Mutations in a nanobody designed against an anti-sigma factor antagonist

The target was an anti-sigma factor antagonist from Pseudomonadota.

Target sequence: MMQVDVRDDAGIVLIEPTGDIDGKTAPDFQDQVLVRVQPGARIVLNLARVPFMSSAGLRSMLLIYREAKSRGAKVVLAQVNKDIRGSMSATGFLSFFVVCDSVQDGMREAGG

Starting nanobody, numbered sequentially: EVQLVESGGGLVQAGGSLRLSCVASGITIGKSLLAWYRQPPGNERDWVATIVLDDTAYADSVKGRFTVSRDNAKNTLYLQMNSLEPEDTATYYCWDLIYDIWGQGTLVTVSS

Co-folded model of the target and the binder:
């Protein structure tokens, strides 16, 4: 079961999914993120508690990127584990995102 | 109905060039998320290039040699392949991420 925690911190929306993002959970993950991708939104997506992301999850990430770009919103990734980072790199998805090692760096990047 | 049809494959000498086309119907190609993949004989499909709105990304093995582009008037995605190597021999597929639809593929054979 996957859970998504959302909070506002100084005008930046922090989104923290917990659990695997796969074919069963990706639609809910995608929907919960996309509702926050409003014009001009500043979002940090903290993946610290996401151990695994399937191809379905990676597709959801690109859909999120497209919507953010089209609406002038900014989505920064934080704490992407080695396996997910590797999968994103191997499929070219990583080059579309700003990836930070910490939430604090992510908040600065989204804010700036 | 969404349909993707690849063409432009063939036999080419090492060092040569080819341009592949992917004609789309049932979607507006300029608003979609599109990628090129390739499947070498006896192997799995490998990512080649992705285009998201105006942003592009390429696999390291093709960077600098291949260029993805689109022509919105013709609703067509292109892959310009230069400096072809025998390792580029594969069936090339276009993929629409939003509809999760693949074309039938077009075979590229690069001889030494």
């Amino acid at each position: 079961m996957m859970q998504v925690d959302v909070r506002d911190d100084a005008g930046i929306v922090l989104i923290e999914p917990t659990g695997d993002i796969d074919g069963k959970t990706a639609p809910d993950f995608q929907d919960q993120v996309l509702v926050r991708v409003q014009p001009g939104a500043r979002i940090v997506l903290n993946l610290a508690r996401v151990p695994f992301m399937s191809s379905a999850g990676l597709r959801s990430m690109l859909l999120i990127y497209r919507e953010a770009k089209s609406r002038g919103a900014k989505v920064v990734l934080a704490q992407v584990n080695k396996d997910i980072r590797g999968s994103m790199s191997a499929t070219g998805f990583l080059s579309f995102f700003v990836v930070c090692d910490s939430v604090q760096d992510g908040m600065r990047e989204a804010g700036g | 109905e969404v349909q993707l049809v690849e063409s432009g494959g063939g036999l080419v000498q090492a060092g040569g060039s080819l341009r592949l086309s992917c004609v789309a119907s049932g979607i507006t190609i300029g608003k979609s998320l599109l990628a090129w993949y390739r499947q070498p004989p006896g192997n799995e499909r490998d990512w080649v290039a992705t285009i998201v709105l105006d942003d592009t990304a390429y696999a390291d093995s093709v960077k600098g040699r291949f260029t993805v582009s689109r022509d919105n008037a013709k609703n067509t995605l292109y892959l310009q392949m230069n400096s072809l190597e025998p390792e580029d021999t594969a069936t090339y597929y276009c993929w629409d991420l939003i509809y999760d639809i693949w074309g039938q593929g077009t075979l590229v054979t690069v001889s030494s």

All structures and changes in binding were computational predictions, not measurements.

1. V52D and D55E were made together in the binder's CDR2. Val52 had packed against target Tyr65, Arg66 and Phe96, while Asp55 had hydrogen-bonded to Tyr65, formed a salt bridge with target Lys69 and touched Phe96. Computed binding went down sharply, and the starting design remained the parent sequence. The variant could not be placed reliably on the target. A charge beside aromatic rings may have been costly, but this trial did not separate the mutations.

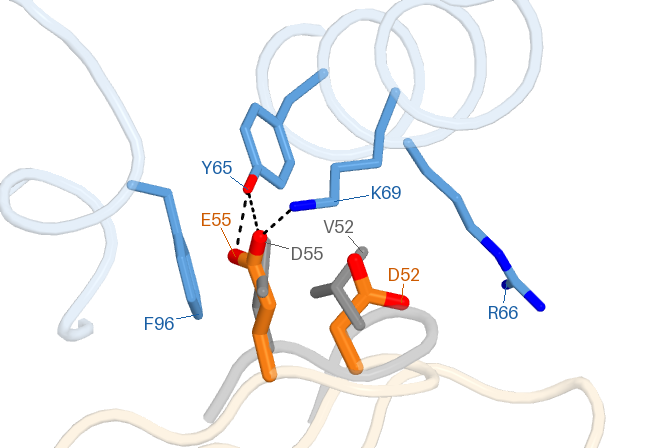
Binder mutations V52D and D55E (old side chains gray, new ones orange) with target Tyr65, Arg66, Lys69 and Phe96 (blue). In every panel, a dashed line is a polar contact in that particular model; the text follows the consensus of the predictions, so the two can differ.

2. K31E in CDR1 was paired with W95D in CDR3. The backbone of Lys31 had hydrogen-bonded to target Arg66, whereas Trp95 had no consistent partner. Predicted binding was essentially unchanged, and neither mutation was kept. Glu31 only grazed Arg66 despite their opposite charges, and some neighboring contacts with target Leu63, Arg66 and Ser70 disappeared without evident net cost.

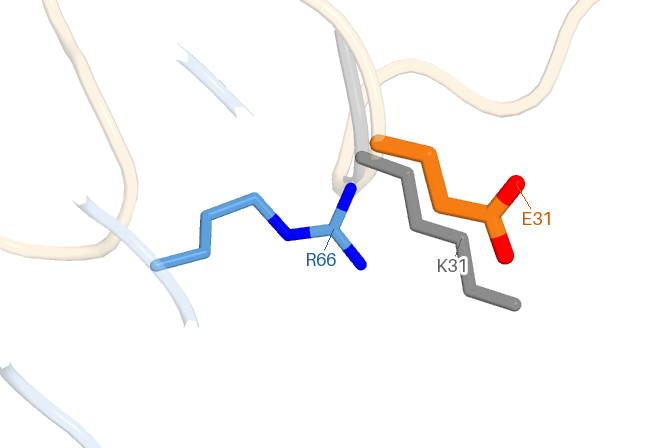
K31E beside target Arg66, with the earlier binder superimposed on the new pose.

3. L97R replaced a CDR3 leucine that had rested against target Arg59 and Leu62. The variant underperformed in silico and was set aside. Arg97 hydrogen-bonded to target Ser55 and Ser87 and lay against Leu58 and Thr91. The binder shifted, gaining contacts around target Ala90, Thr91 and Phe93 but losing others at Leu63 and Arg66. The new polar bonds apparently did not compensate for the disturbed fit.

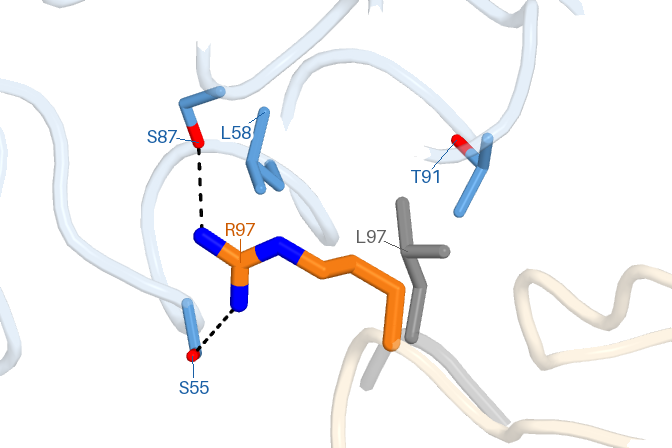
L97R with target Ser55, Leu58, Ser87 and Thr91, the earlier binder superimposed on the new pose.

4. A57R and L97N altered a CDR2 alanine that had touched target Phe96 and the leucine beside target Arg59 and Leu62. The modelled interface improved, and this variant became the parent sequence. Arg57 hydrogen-bonded to the backbone and side chain of target Ser95 while packing against Ser95 and Phe96. Asn97 made only glancing contacts, and binder Ile98 lost touch with target Leu63. Arginine's reach seemed the likelier source of the gain, although neither mutation was tested alone here.

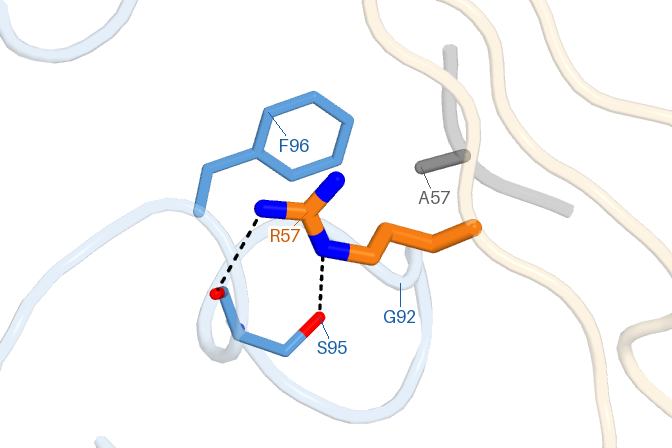
A57R with target Gly92, Ser95 and Phe96.

5. D55W put tryptophan in place of the aspartate that had engaged target Tyr65, Lys69 and Phe96. The predicted effect was strongly negative, so Asp55 stayed. No dependable binding orientation emerged. Tryptophan cannot form the salt bridge to Lys69, and its bulk may also have been hard to accommodate.

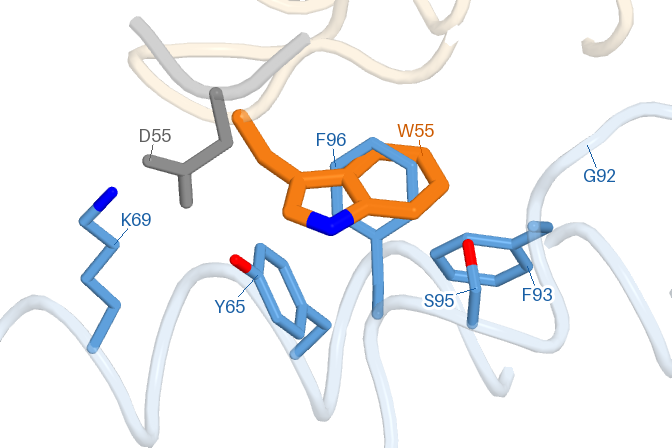
D55W overlaid on the parent pose, with target Tyr65, Lys69, Gly92, Phe93, Ser95 and Phe96.

6. L53R changed a CDR2 leucine that had lain along target Arg66 and Lys69. Predicted binding was reduced, and the mutation was dropped. Arg53 contacted target Arg66 and Ser70, while binder Arg57 lost its hydrogen bond to the side chain of target Ser95. Leucine can cover the hydrocarbon stems of basic residues, whereas another positive charge was probably repelled by them.

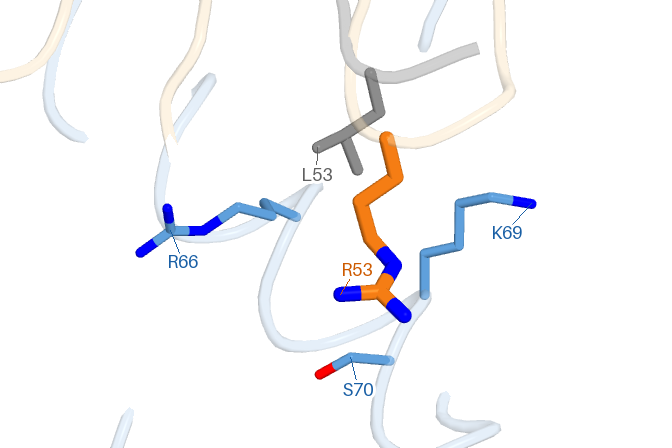
L53R with target Arg66, Lys69 and Ser70.

7. D55Y substituted tyrosine for the aspartate bonded to target Tyr65 and Lys69. The modelled interface deteriorated severely, and the parent sequence was retained. The binder's placement again became uncertain. As with tryptophan, a large neutral ring seemed a poor substitute for a carboxylate, even when it carried a hydroxyl group.

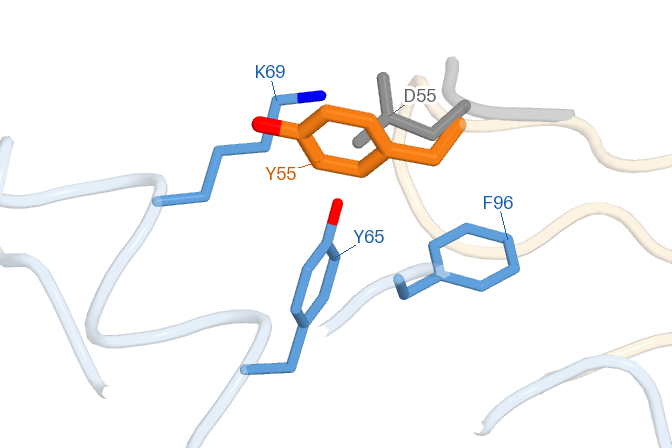
D55Y overlaid on the parent pose, with target Tyr65, Lys69 and Phe96.

8. N97E replaced the asparagine that had lightly brushed target Leu58, Arg59 and Leu62. Computed binding went down steeply, and glutamate was not adopted. Glu97 packed against Arg59 and Leu62 but formed no salt bridge. The likely cost was removing water from a charged group on a largely nonpolar patch.

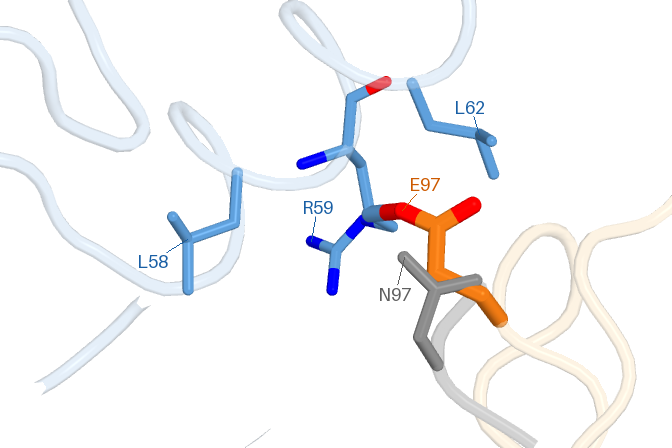
N97E with target Leu58, Arg59 and Leu62.

9. R57N and N97Y were introduced together. Arg57 had held target Ser95 and Phe96, and Asn97 had sat loosely near target Leu58, Arg59 and Leu62. The pair underperformed the parent sequence in silico and was discarded. Asn57 kept Phe96 but traded Ser95 for a hydrogen bond to the backbone of target Gly92. Tyr97 met target Leu62 and bonded to the Thr91 backbone, and binder Ile98 regained target Leu63. Losing Ser95 may have outweighed these additions, though either mutation could have been responsible.

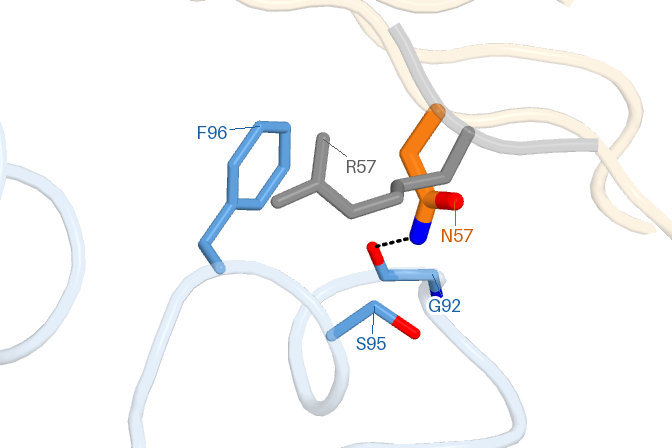
R57N with target Gly92, Ser95 and Phe96.

10. S32Y and R57G changed a CDR1 serine that had skimmed target Leu62 and the arginine on target Ser95 and Phe96. Predicted binding was greatly reduced, and neither was carried forward. Tyr32 scarcely reached target Arg66, Gly57 only grazed Phe96, and binder Val52 lost contact with Leu62. Removal of the arginine's bonds and packing was a plausible cause, but a penalty from tyrosine could not be excluded.

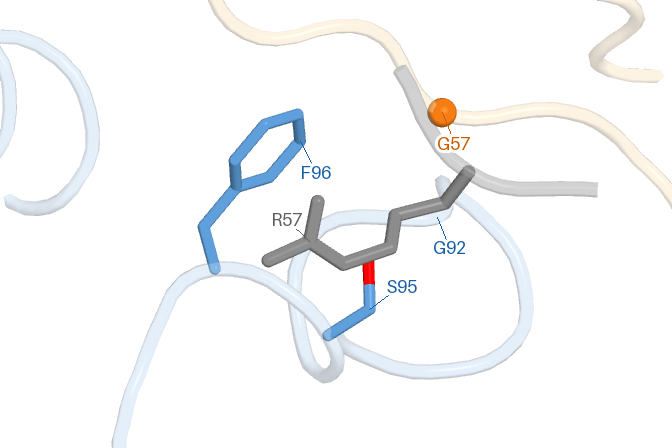
R57G with target Gly92, Ser95 and Phe96.

11. K31L replaced the CDR1 lysine that had packed against target Arg66 and bonded to it through the binder backbone. The predicted effect was positive, and Leu31 entered the parent sequence. Leucine made the same contacts, so these did not explain the gain. Nonpolar character may have suited the stem of Arg66. Charge relief alone was less persuasive, since the variant containing K31E had shown no benefit.

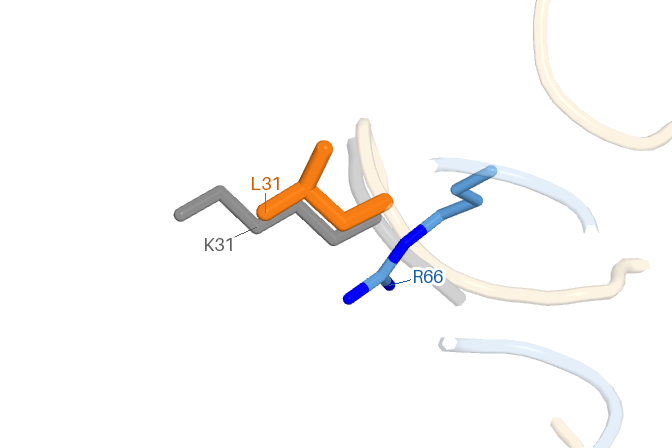
K31L beside target Arg66.

12. N97L restored the original leucine where asparagine had made faint contact with target Arg59 and Leu62. Computed binding went up, and the mutation joined Leu31 and Arg57 in the parent sequence. Leu97 packed against target Leu58, Arg59 and Leu62, consistent with a hydrophobic fit to this helix. The result also suggested that A57R had driven the gain in trial 4, in spite of L97N.

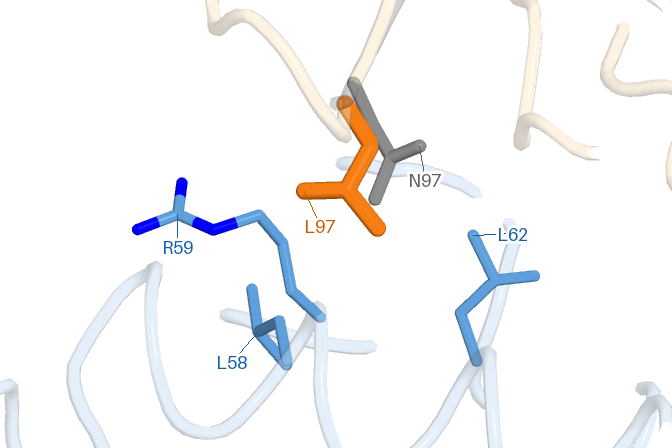
N97L with target Leu58, Arg59 and Leu62.

13. D55E, now alone, lengthened the acidic side chain that had contacted target Tyr65, Lys69 and Phe96. Predicted binding stayed about level, and Asp55 was retained. Glu55 preserved the hydrogen bond, salt bridge and packing, implying that the carboxylate mattered more than its exact reach. This pointed to V52D as the main liability in trial 1, although the parent sequence had since changed.

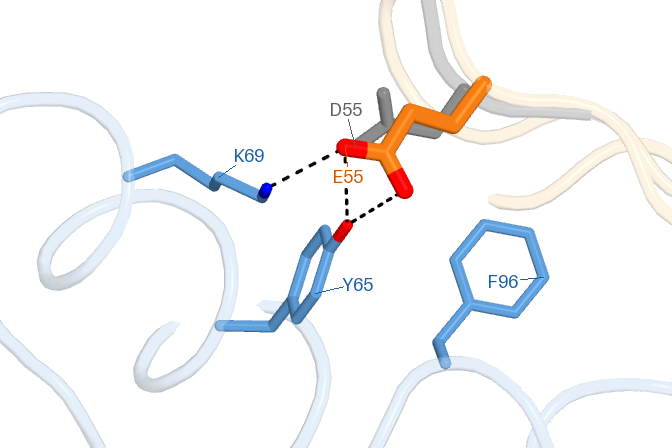
D55E with target Tyr65, Lys69 and Phe96.

14. R57L and L97R exchanged the residue types at two binder sites. Arg57 had engaged target Ser95 and Phe96, and Leu97 had covered target Leu58, Arg59 and Leu62. In silico, the variant underperformed by a wide margin and was rejected. Its position was too uncertain to assign contacts. Both mutations may have contributed, since leucine cannot form side-chain hydrogen bonds and L97R alone had been unfavorable earlier.

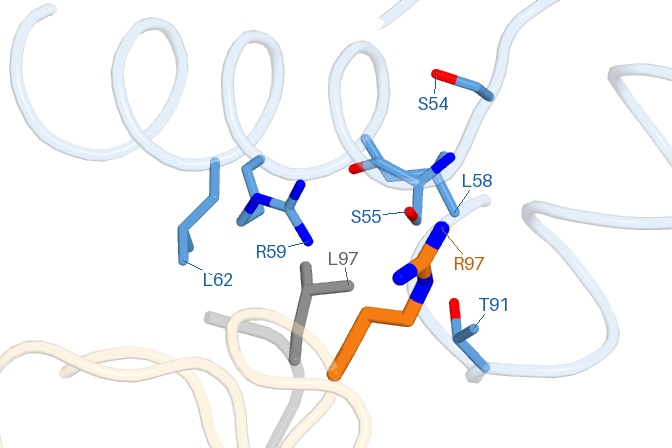
L97R overlaid on the parent pose, with target Ser54, Ser55, Leu58, Arg59, Leu62 and Thr91.

15. R57P placed proline where arginine had bonded to target Ser95 and leaned on Phe96. The modelled interface deteriorated markedly, so Arg57 remained. Pro57 kept only the Phe96 contact. Binder Tyr37 and Thr50 lost their hydrogen bonds to the backbone of target Ala90 and Thr91, and nearby packing rearranged. Beyond giving up Ser95, proline may have distorted the binder's backbone.

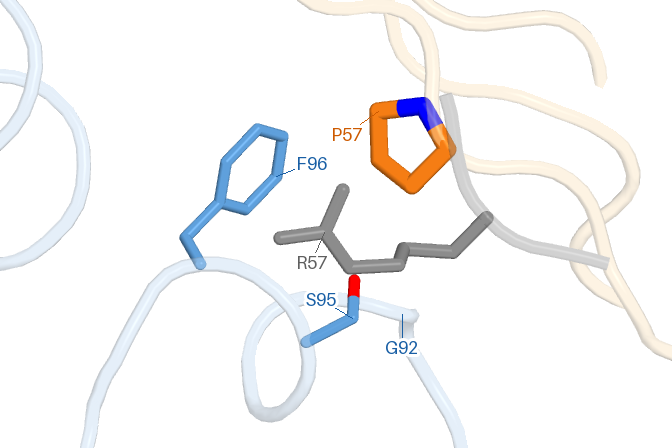
R57P with target Gly92, Ser95 and Phe96.

16. S32N enlarged the CDR1 serine that had marginally contacted target Leu62. The predicted effect was negative, and Ser32 was kept. Asn32 touched Leu62 just as lightly, while binder Leu97 lost contact with target Arg59. The local contacts offered no explanation, though an indirect effect on CDR3 was possible.

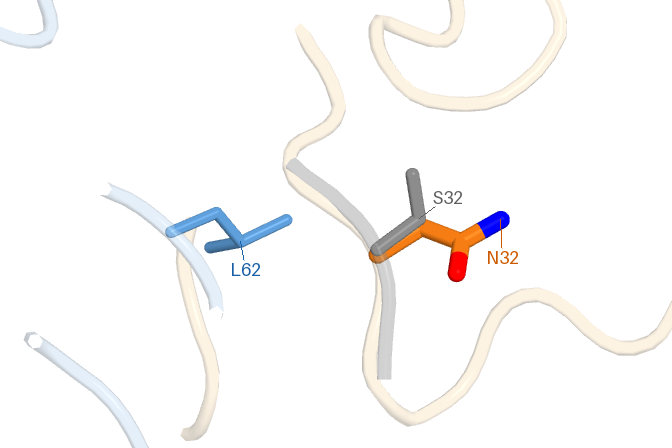
S32N beside target Leu62.

The best design was that of trial 12, which differed from the start by K31L and A57R. Its predicted binding was much improved over the starting nanobody, and its interface was modelled with confidence.

Final sequence: EVQLVESGGGLVQAGGSLRLSCVASGITIGLSLLAWYRQPPGNERDWVATIVLDDTRYADSVKGRFTVSRDNAKNTLYLQMNSLEPEDTATYYCWDLIYDIWGQGTLVTVSS

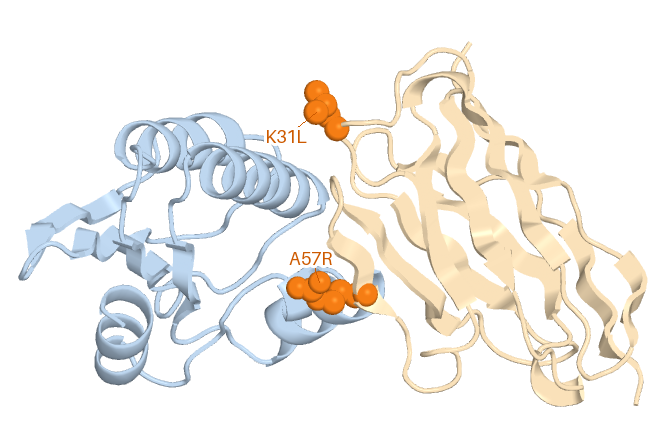
The final complex, with the target pale blue, the binder pale orange and the K31L and A57R side chains as orange spheres.

Overall, the predictions favored a binder that covered the target's helical surface with nonpolar side chains and supplied specific polar partners from CDR2. Binder position 55 needed a carboxylate, either aspartate or glutamate, for target Tyr65 and Lys69. Position 57 did best with arginine, which reached target Ser95 while lying on Phe96. Leucine was preferred at position 97, against target Leu58, Arg59 and Leu62, and at positions 31 and 53, beside target Arg66. Binder Leu33, Trp47, Val52, Trp95 and Ile98 provided further packing, and Tyr37 and Thr50 bonded to the target backbone, although none of these was mutated alone.

The predictions disfavored aromatic residues at binder position 55, either charge at 97, arginine at 53, proline at 57 and asparagine at 32. Evidence from paired mutations also argued, less firmly, against aspartate at 52 and against glycine, asparagine or leucine at 57.